A helical minibinder against a DUF1877 family protein

The starting design was a minibinder of 76 residues in three helices. It lay with its first helix across a patch of loops and helices on the target, a DUF1877 family protein from Porphyromonadaceae. All structures and binding effects described here were inferred by computation, and none was measured.

Target sequence: MGMIASYKMVDPDVIDRLLQLDHEDLSEELSEINKDPRYETIDIGKSWDGLHFLLTGKSAVVPMKENLLSESIVGSHLFCEDEDNDFVAYTRFEELEPLISTFKNINKRTLYKKFSPDLFSKSKIYPDIWNTKNKAELFEFLYETGYKKLLRFYRSALKHKKCIIVTIQ

Starting binder sequence: NARYNSLLDQAEFWTDVARWLARKAGTRAADRRADEFAAEASRIARRYRRGEDPDELSRELERLLARVLREKLGLS

This is the structural model for those sequences.
């Protein structure tokens, strides 16, 4: 079973409601939200750790520090600190503009120069497929299906005044 | 230490890459080839679960991907 990073834009009231729930009720409500066609959702598949490492130099599984590039991938706030629960985070609408401002200033050529599959492999970046001759193809995959897809999603969320729910499961 | 790096996860990642390449090509032939890759990758993952050598299976998966990438990047 692989871990997929998903992003859902929701109205701000949804975040406030979810924050009032205990773990079991939260899980049930998230399942219902996932079925609801009102809430636009995207995913970046299994690219979350690779993109996070590419942008920040650190794996997404190490403790988070305030960093807008990291928050773009794993969210800004956790719903639950308990390590036994699934990863669920959120970013509020009011936090989107500075996050997008930082995230959009990524130069593709500079990012490609930073992309070191050997370093990714030595760092055990999920899902440990980086020791390969397919550097250019892997970079384009991360860039197009991860970075560009996510930036477009965040811009849409800002335009529609939405908050973001992030799940990695 | 969460070990998210099973051969199954790797096979699924490369299946995502293959399907992305097929979407860029935009043909039914590319879609069929990505589906064939996914089926072969799934068989490799099942052999892993049965206890076959993970290093050999990983090399088989990489060779399969190299074939798929060559066909999409320069053979059509």

Near the beginning of helix 1, binder residues Y4, N5, D9 and Q10 met the target's N-terminus and its loop from Y126 to I129, while binder E12 formed a salt bridge with target K46. Further along, binder F13, W14, D16, V17 and W20 covered a largely hydrophobic surface around target I129, L138 and F141, bordered by glutamates. Binder L69 and L73 touched the edge of the site. Each variant was made by changing the running best binder, initially this design, and was compared with it.

The first variant carried L69F, in helix 3, where the leucine rested against target N134. Predicted affinity was essentially unchanged, and the change was not kept. The phenylalanine touched the same asparagine, suggesting that this polar edge had room for a ring but little to offer it.

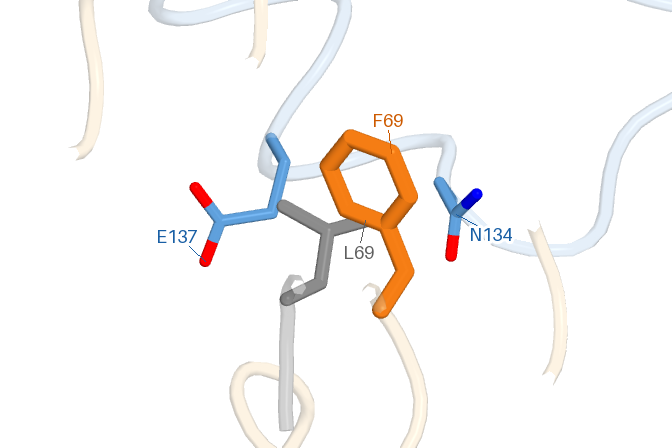
L69F beside target N134 and E137, with the old side chain in gray, the new one in orange and target residues in blue. The close-ups each come from a single predicted structure, whose polar contacts are dashed; a bond that most other predictions lack is treated as absent in the text.

F13T replaced a ring in the middle of helix 1 that contacted target K46, P127, I129, L138 and F141. The change was predicted to be harmless, though no improvement, and F13 stayed. Threonine reached only P127 and I129. New contacts from binder Q10 to target D128 and from binder W14 to target N134 may have offset the loss.

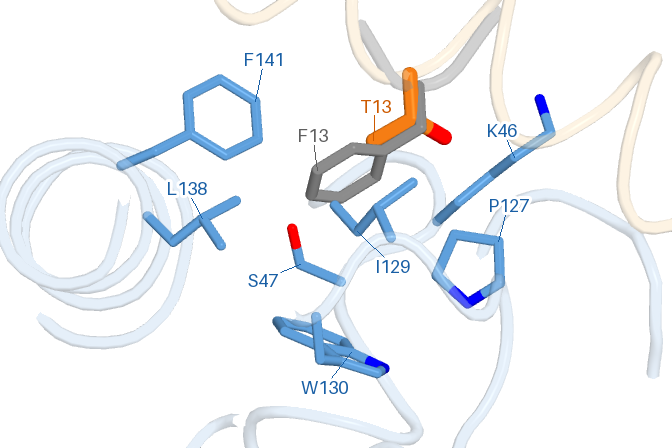
F13T among target K46, P127, I129, L138 and F141.

N5S and D9K were made together in helix 1. Binder N5 had lain against target P127 and D128, hydrogen bonding to the D128 backbone, and binder D9 had hydrogen bonded to target Y126 and the backbone of G2. Predicted binding was far weaker, and the pair was dropped. The binder could no longer be placed reliably. A lysine near target K46 could have caused repulsion, although its effect was not separated from that of the serine.

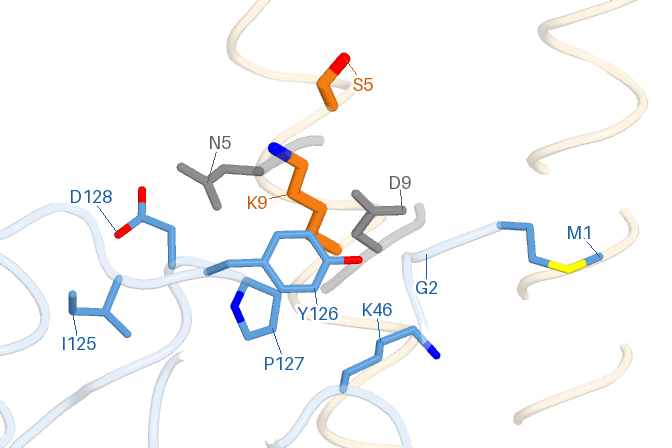
N5S and D9K near target G2, K46, Y126, P127 and D128.

D16Y put an aromatic ring in place of a helix 1 aspartate that leaned on target F141. Predicted affinity decreased sharply, so the aspartate was retained. Tyrosine still touched F141, but binder Y4 lost target M3 and Y126, and binder N5 lost its hydrogen bond. The bulky ring may have disturbed the seating of the helix, or the negative charge may have been useful near target K46.

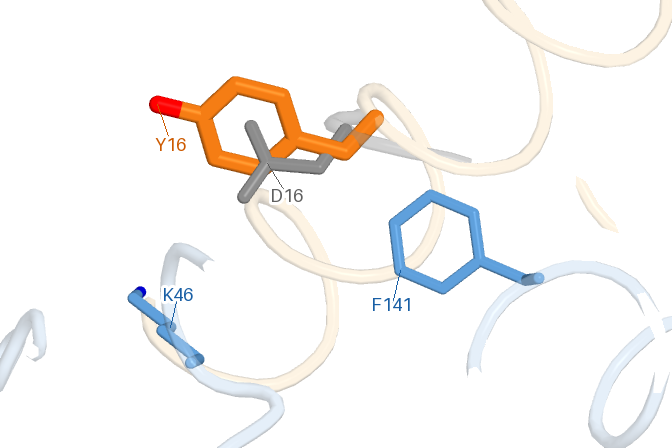
D16Y with target K46 and F141.

The next variant combined W20S in helix 1 with E62R in helix 3. The tryptophan had spread over target E140, F141, E144 and T145, whereas binder E62 had no lasting contact. The pair was predicted to be very harmful and was discarded. Serine touched only F141, and the arginine found no partner. Lost coverage of the target helix was the likelier cause, despite a new salt bridge from binder K24 to target E140.

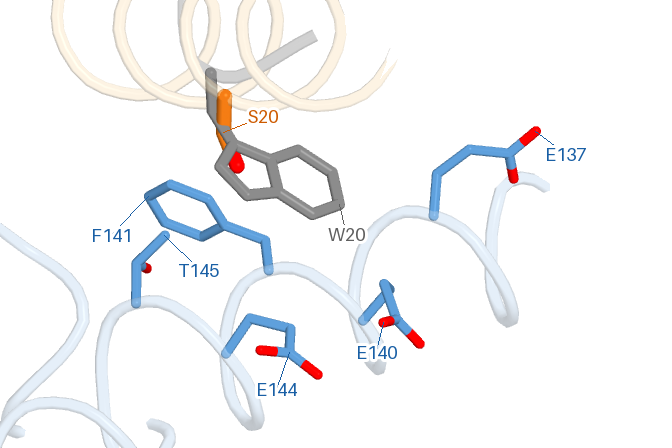
W20S facing target E140, F141, E144 and T145.

F13V returned to the phenylalanine lodged among target K46, P127, I129, L138 and F141. Predicted binding was weaker, and the running best stood. Valine held K46 and I129 but missed the others, and binder E12 no longer packed against K46. Since the similarly sized threonine had been tolerated, lost bulk alone could not explain this. The contact with P127, which threonine preserved, may have mattered.

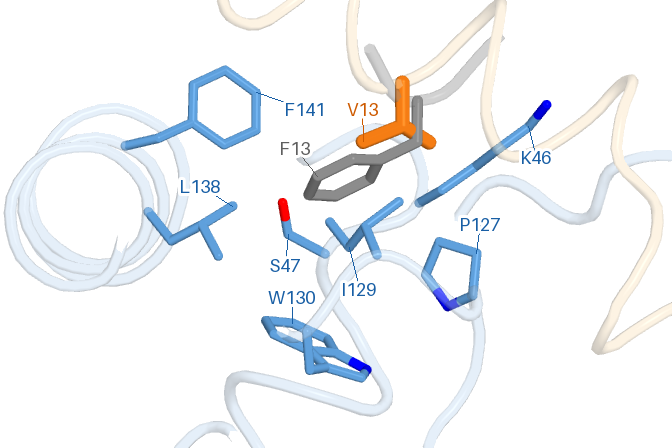
F13V among target K46, P127, I129, L138 and F141.

Q10Y was paired with F13M at that same central position. Binder Q10 had hydrogen bonded to the backbone of target P127 and D128 and touched I129. Predicted affinity stayed about level, and neither change was adopted. Tyrosine kept the I129 contact without the hydrogen bonds, while methionine reached all the phenylalanine's partners except L138. Nonpolar packing may have compensated for the missing bonds.

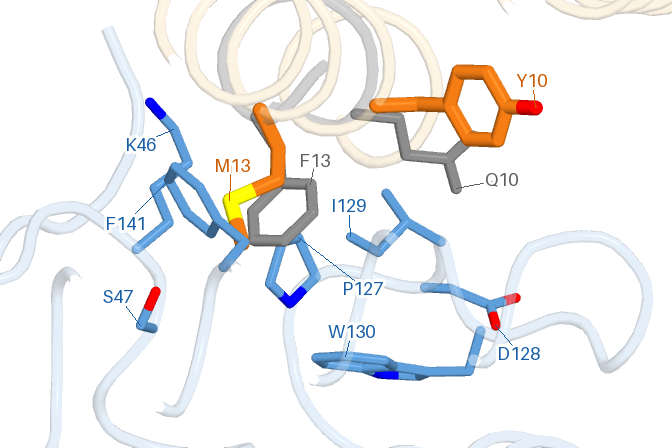
Q10Y and F13M with target K46, P127, D128, I129 and F141.

Another variant joined D9T to L69F, altering the aspartate bonded to target G2 and Y126 and the leucine beside target N134. The combination was predicted to be neutral and was not carried forward. Threonine packed against target G2, K46, Y126 and P127, and phenylalanine against N134 and E137. A compact side chain at position 9 could apparently trade hydrogen bonds for close fit.

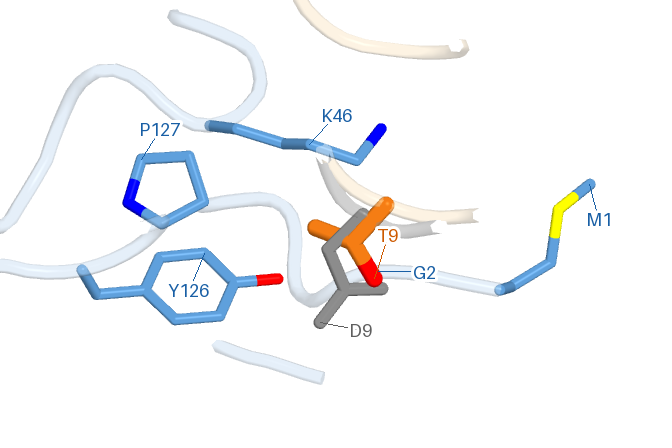
D9T near target G2, K46, Y126 and P127.

Y4S and D9K changed the early turns of helix 1, where the tyrosine lay on target M3 and Y126 and the aspartate bonded to G2 and Y126. A large decrease in predicted affinity ruled the pair out. No dependable bound arrangement emerged. Both variants containing D9K had now behaved this way, which cast suspicion on a long, positive side chain near target K46, although D9K was never tested alone.

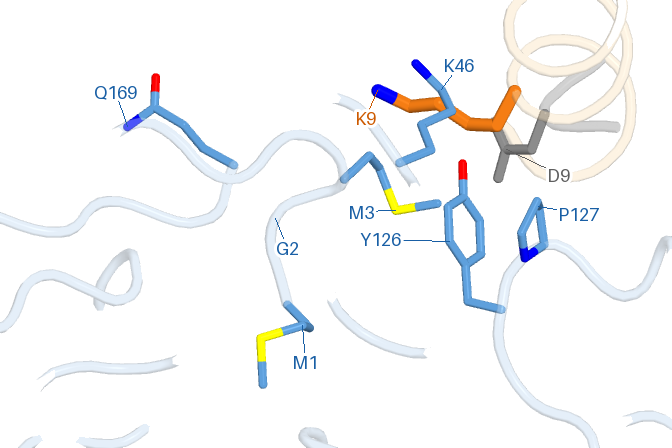
D9K near target G2, M3, K46 and Y126.

W20K and L69Y replaced the tryptophan covering target E140, F141, E144 and T145 and the leucine next to target N134. Predicted binding was much weaker, and both were rejected. The binder's position became too uncertain to assign contacts. Lysine might seem suited to the nearby glutamates, but the result, like that with serine, was consistent with a need for a broad ring at position 20. The tyrosine could also have contributed.

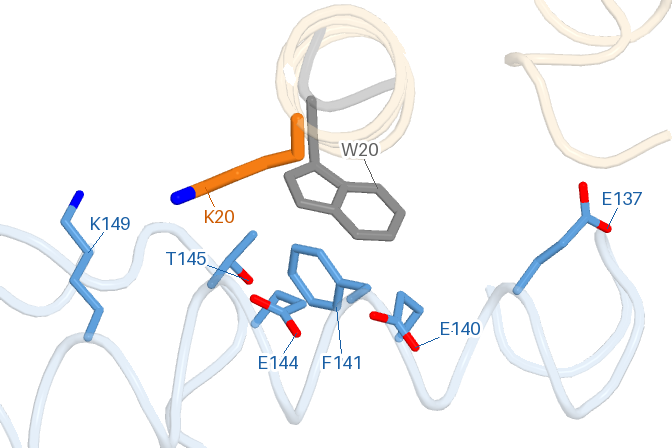
W20K facing target E137, E140, F141, E144 and T145.

S6E introduced a negative charge at a helix 1 position that made no persistent contact with the target. Predicted affinity increased, and this variant became the running best. The glutamate made no steady contact either, while binder Y4 lost its packing and binder N5 its hydrogen bond, so the contacts did not explain the gain. Glutamate generally favors helices more than serine does, especially near their N-terminal ends, and may have steadied this one.

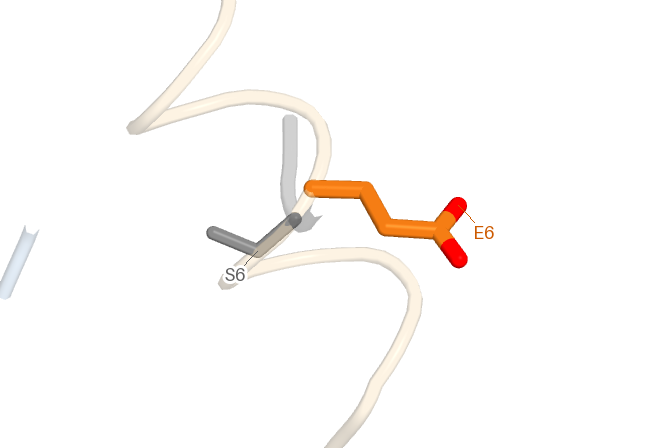
S6E, with no target residue near enough to be drawn.

With S6E in place, V17E was combined with L73A. The valine in helix 1 sat on target F141, and the leucine, in the loop after helix 3, grazed target N134 and E137. Together they were predicted to be very harmful and were set aside. The model gave no trustworthy placement of the binder. Burying a carboxylate against F141 was a plausible cost, though the alanine's share was unknown.

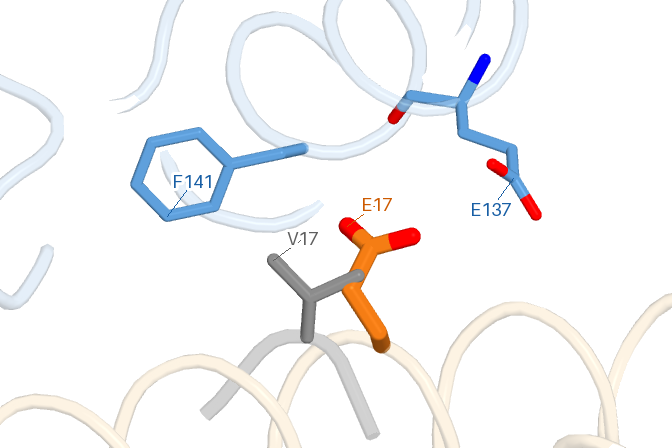
V17E beside target E137 and F141.

D16L and L73F altered two residues that only brushed the target, the aspartate at F141 and the leucine at N134 and E137. Predicted affinity decreased greatly, and neither was kept. The new leucine still hardly reached F141, while the phenylalanine settled against E137. These contacts offered little explanation, but the variant shared with D16Y the loss of a negative charge near target K46.

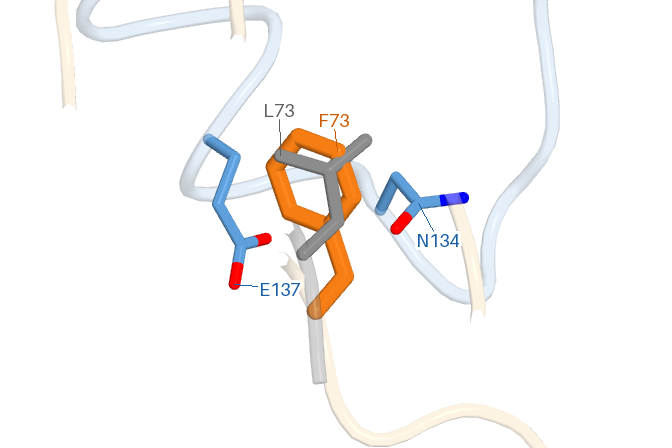
L73F beside target N134 and E137.

R28P placed a proline in helix 2, where the arginine had no regular partner on the target. Predicted binding was about the same, and the arginine remained. Proline made no steady contact either, and the interface was unaltered, probably because the position lay away from it.

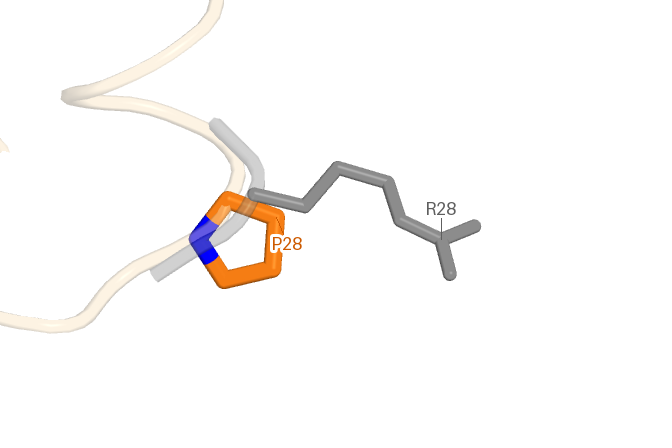
R28P, with no target residue close enough to appear.

W14V in helix 1 came with L75H in the C-terminal loop. In the running best, the tryptophan pressed on target I129 and T132, and the leucine on target N134. Predicted binding was far stronger, and both changes joined S6E in the new running best. Valine only skimmed I129, and histidine had no stable contact. Elsewhere, binder Q10 gained a hydrogen bond to the backbone of target P127, binder W20 gained one to target E144, and binder F13 exchanged target K46 for W130. Removing bulk may have let helix 1 settle more favorably, but neither change could be credited alone.

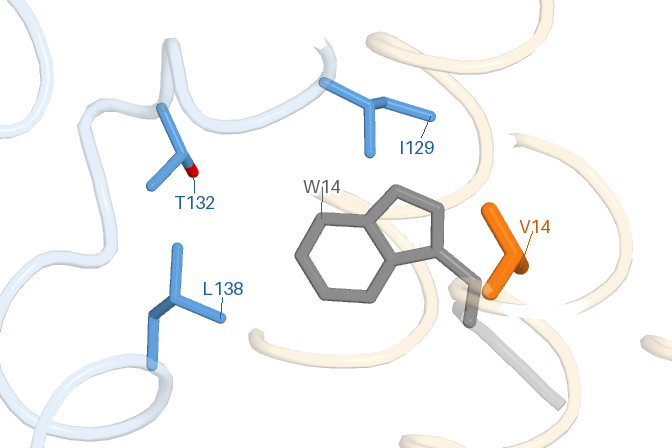
W14V with target I129, T132 and L138.

D16N was then made with L61D in helix 3. The aspartate had lightly touched target K46 and F141, and the leucine had just reached target I129. Predicted affinity decreased steeply, leaving the running best as it was. The binder shifted, with asparagine still grazing F141 and the new aspartate making no lasting contact. Binder W20 and K24 lost their hydrogen bond and salt bridge to target E144. A charge replacing leucine could have upset the packing of the helices, and removing the charge at position 16 may again have been costly.

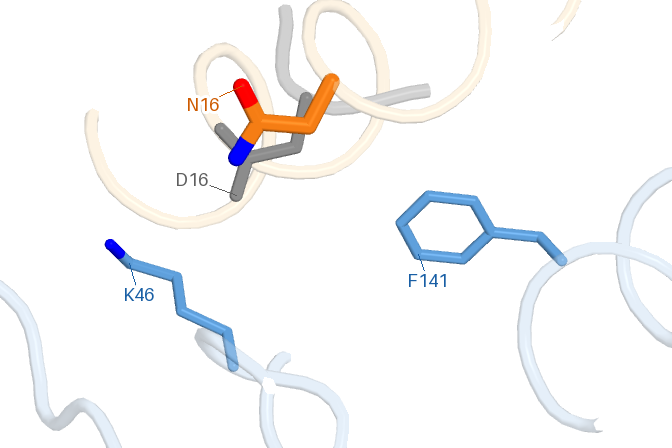
D16N with target K46 and F141.

L65F and R70K both lay in helix 3, where the leucine made glancing contact with target I129 and the arginine with target N134. They were predicted to be harmless but brought no clear gain and were left out. Phenylalanine packed against target L138 and lysine stayed marginal, while binder W20 lost its hydrogen bond to target E144. The gains and losses may have cancelled.

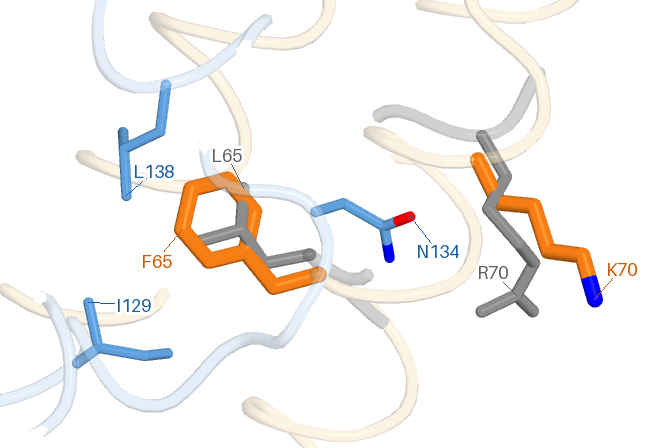
L65F and R70K near target I129, N134 and L138.

A2P, at the beginning of helix 1, was combined with R49M in helix 2. Neither original residue consistently touched the target. Predicted affinity hardly moved, and the pair was not adopted. The new side chains also stayed clear of the target, which probably explained the tolerance, although binder E12 gained a hydrogen bond to the backbone of target G2.

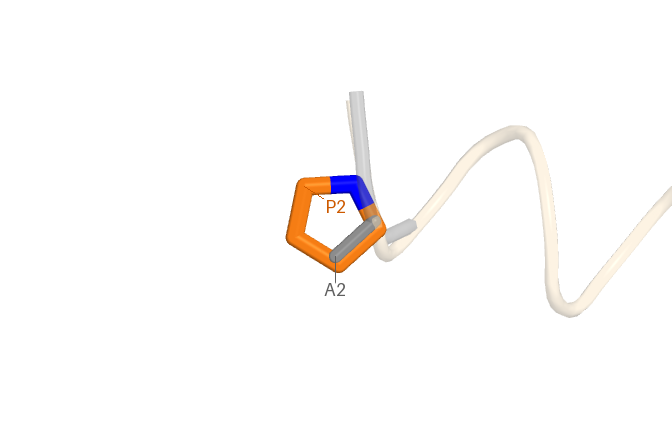
A2P, with no target residue within drawing range.

The best design overall carried S6E, W14V and L75H. Its predicted binding was far stronger than that of the starting design, and its interface was modelled with confidence.

Final binder sequence: NARYNELLDQAEFVTDVARWLARKAGTRAADRRADEFAAEASRIARRYRRGEDPDELSRELERLLARVLREKLGHS

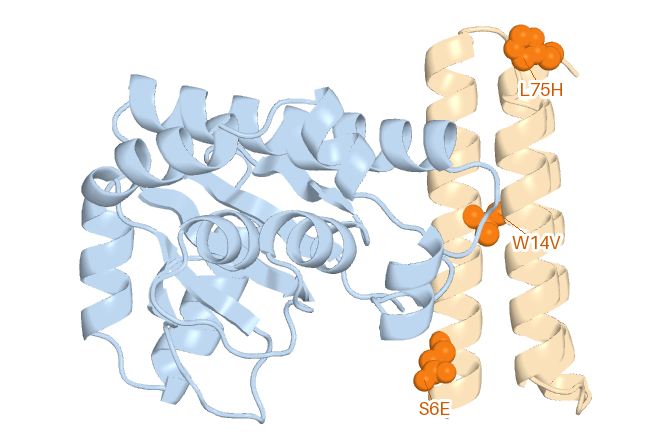
The final complex, with the target in pale blue, the binder in pale orange and side chains that differ from the start as orange spheres.

For this target, the predictions favored a helix with a hydrophobic center and polar contacts on either side. Binder W20 supplied a broad ring over target E140, F141, E144 and T145, and binder V17 a small nonpolar group against F141. Binder F13 lay among target P127, I129, W130, L138 and F141, where threonine, or methionine alongside Q10Y, was tolerated but valine was predicted to be harmful. Binder D9 and Q10 hydrogen bonded to the target loop from Y126 to D128, although side chains that packed there could substitute. Salt bridges joined binder E12, K24 and K72 to target K46, E144 and E137 respectively, and binder L69 covered the edge around target N134.

The predictions also favored glutamate at binder position 6, aspartate at 16, and a small valine at 14 together with histidine at 75. They disfavored every variant that replaced D16 or W20, put lysine at 9, or put an acidic residue at 17 or 61, though among these only D16Y was tested on its own.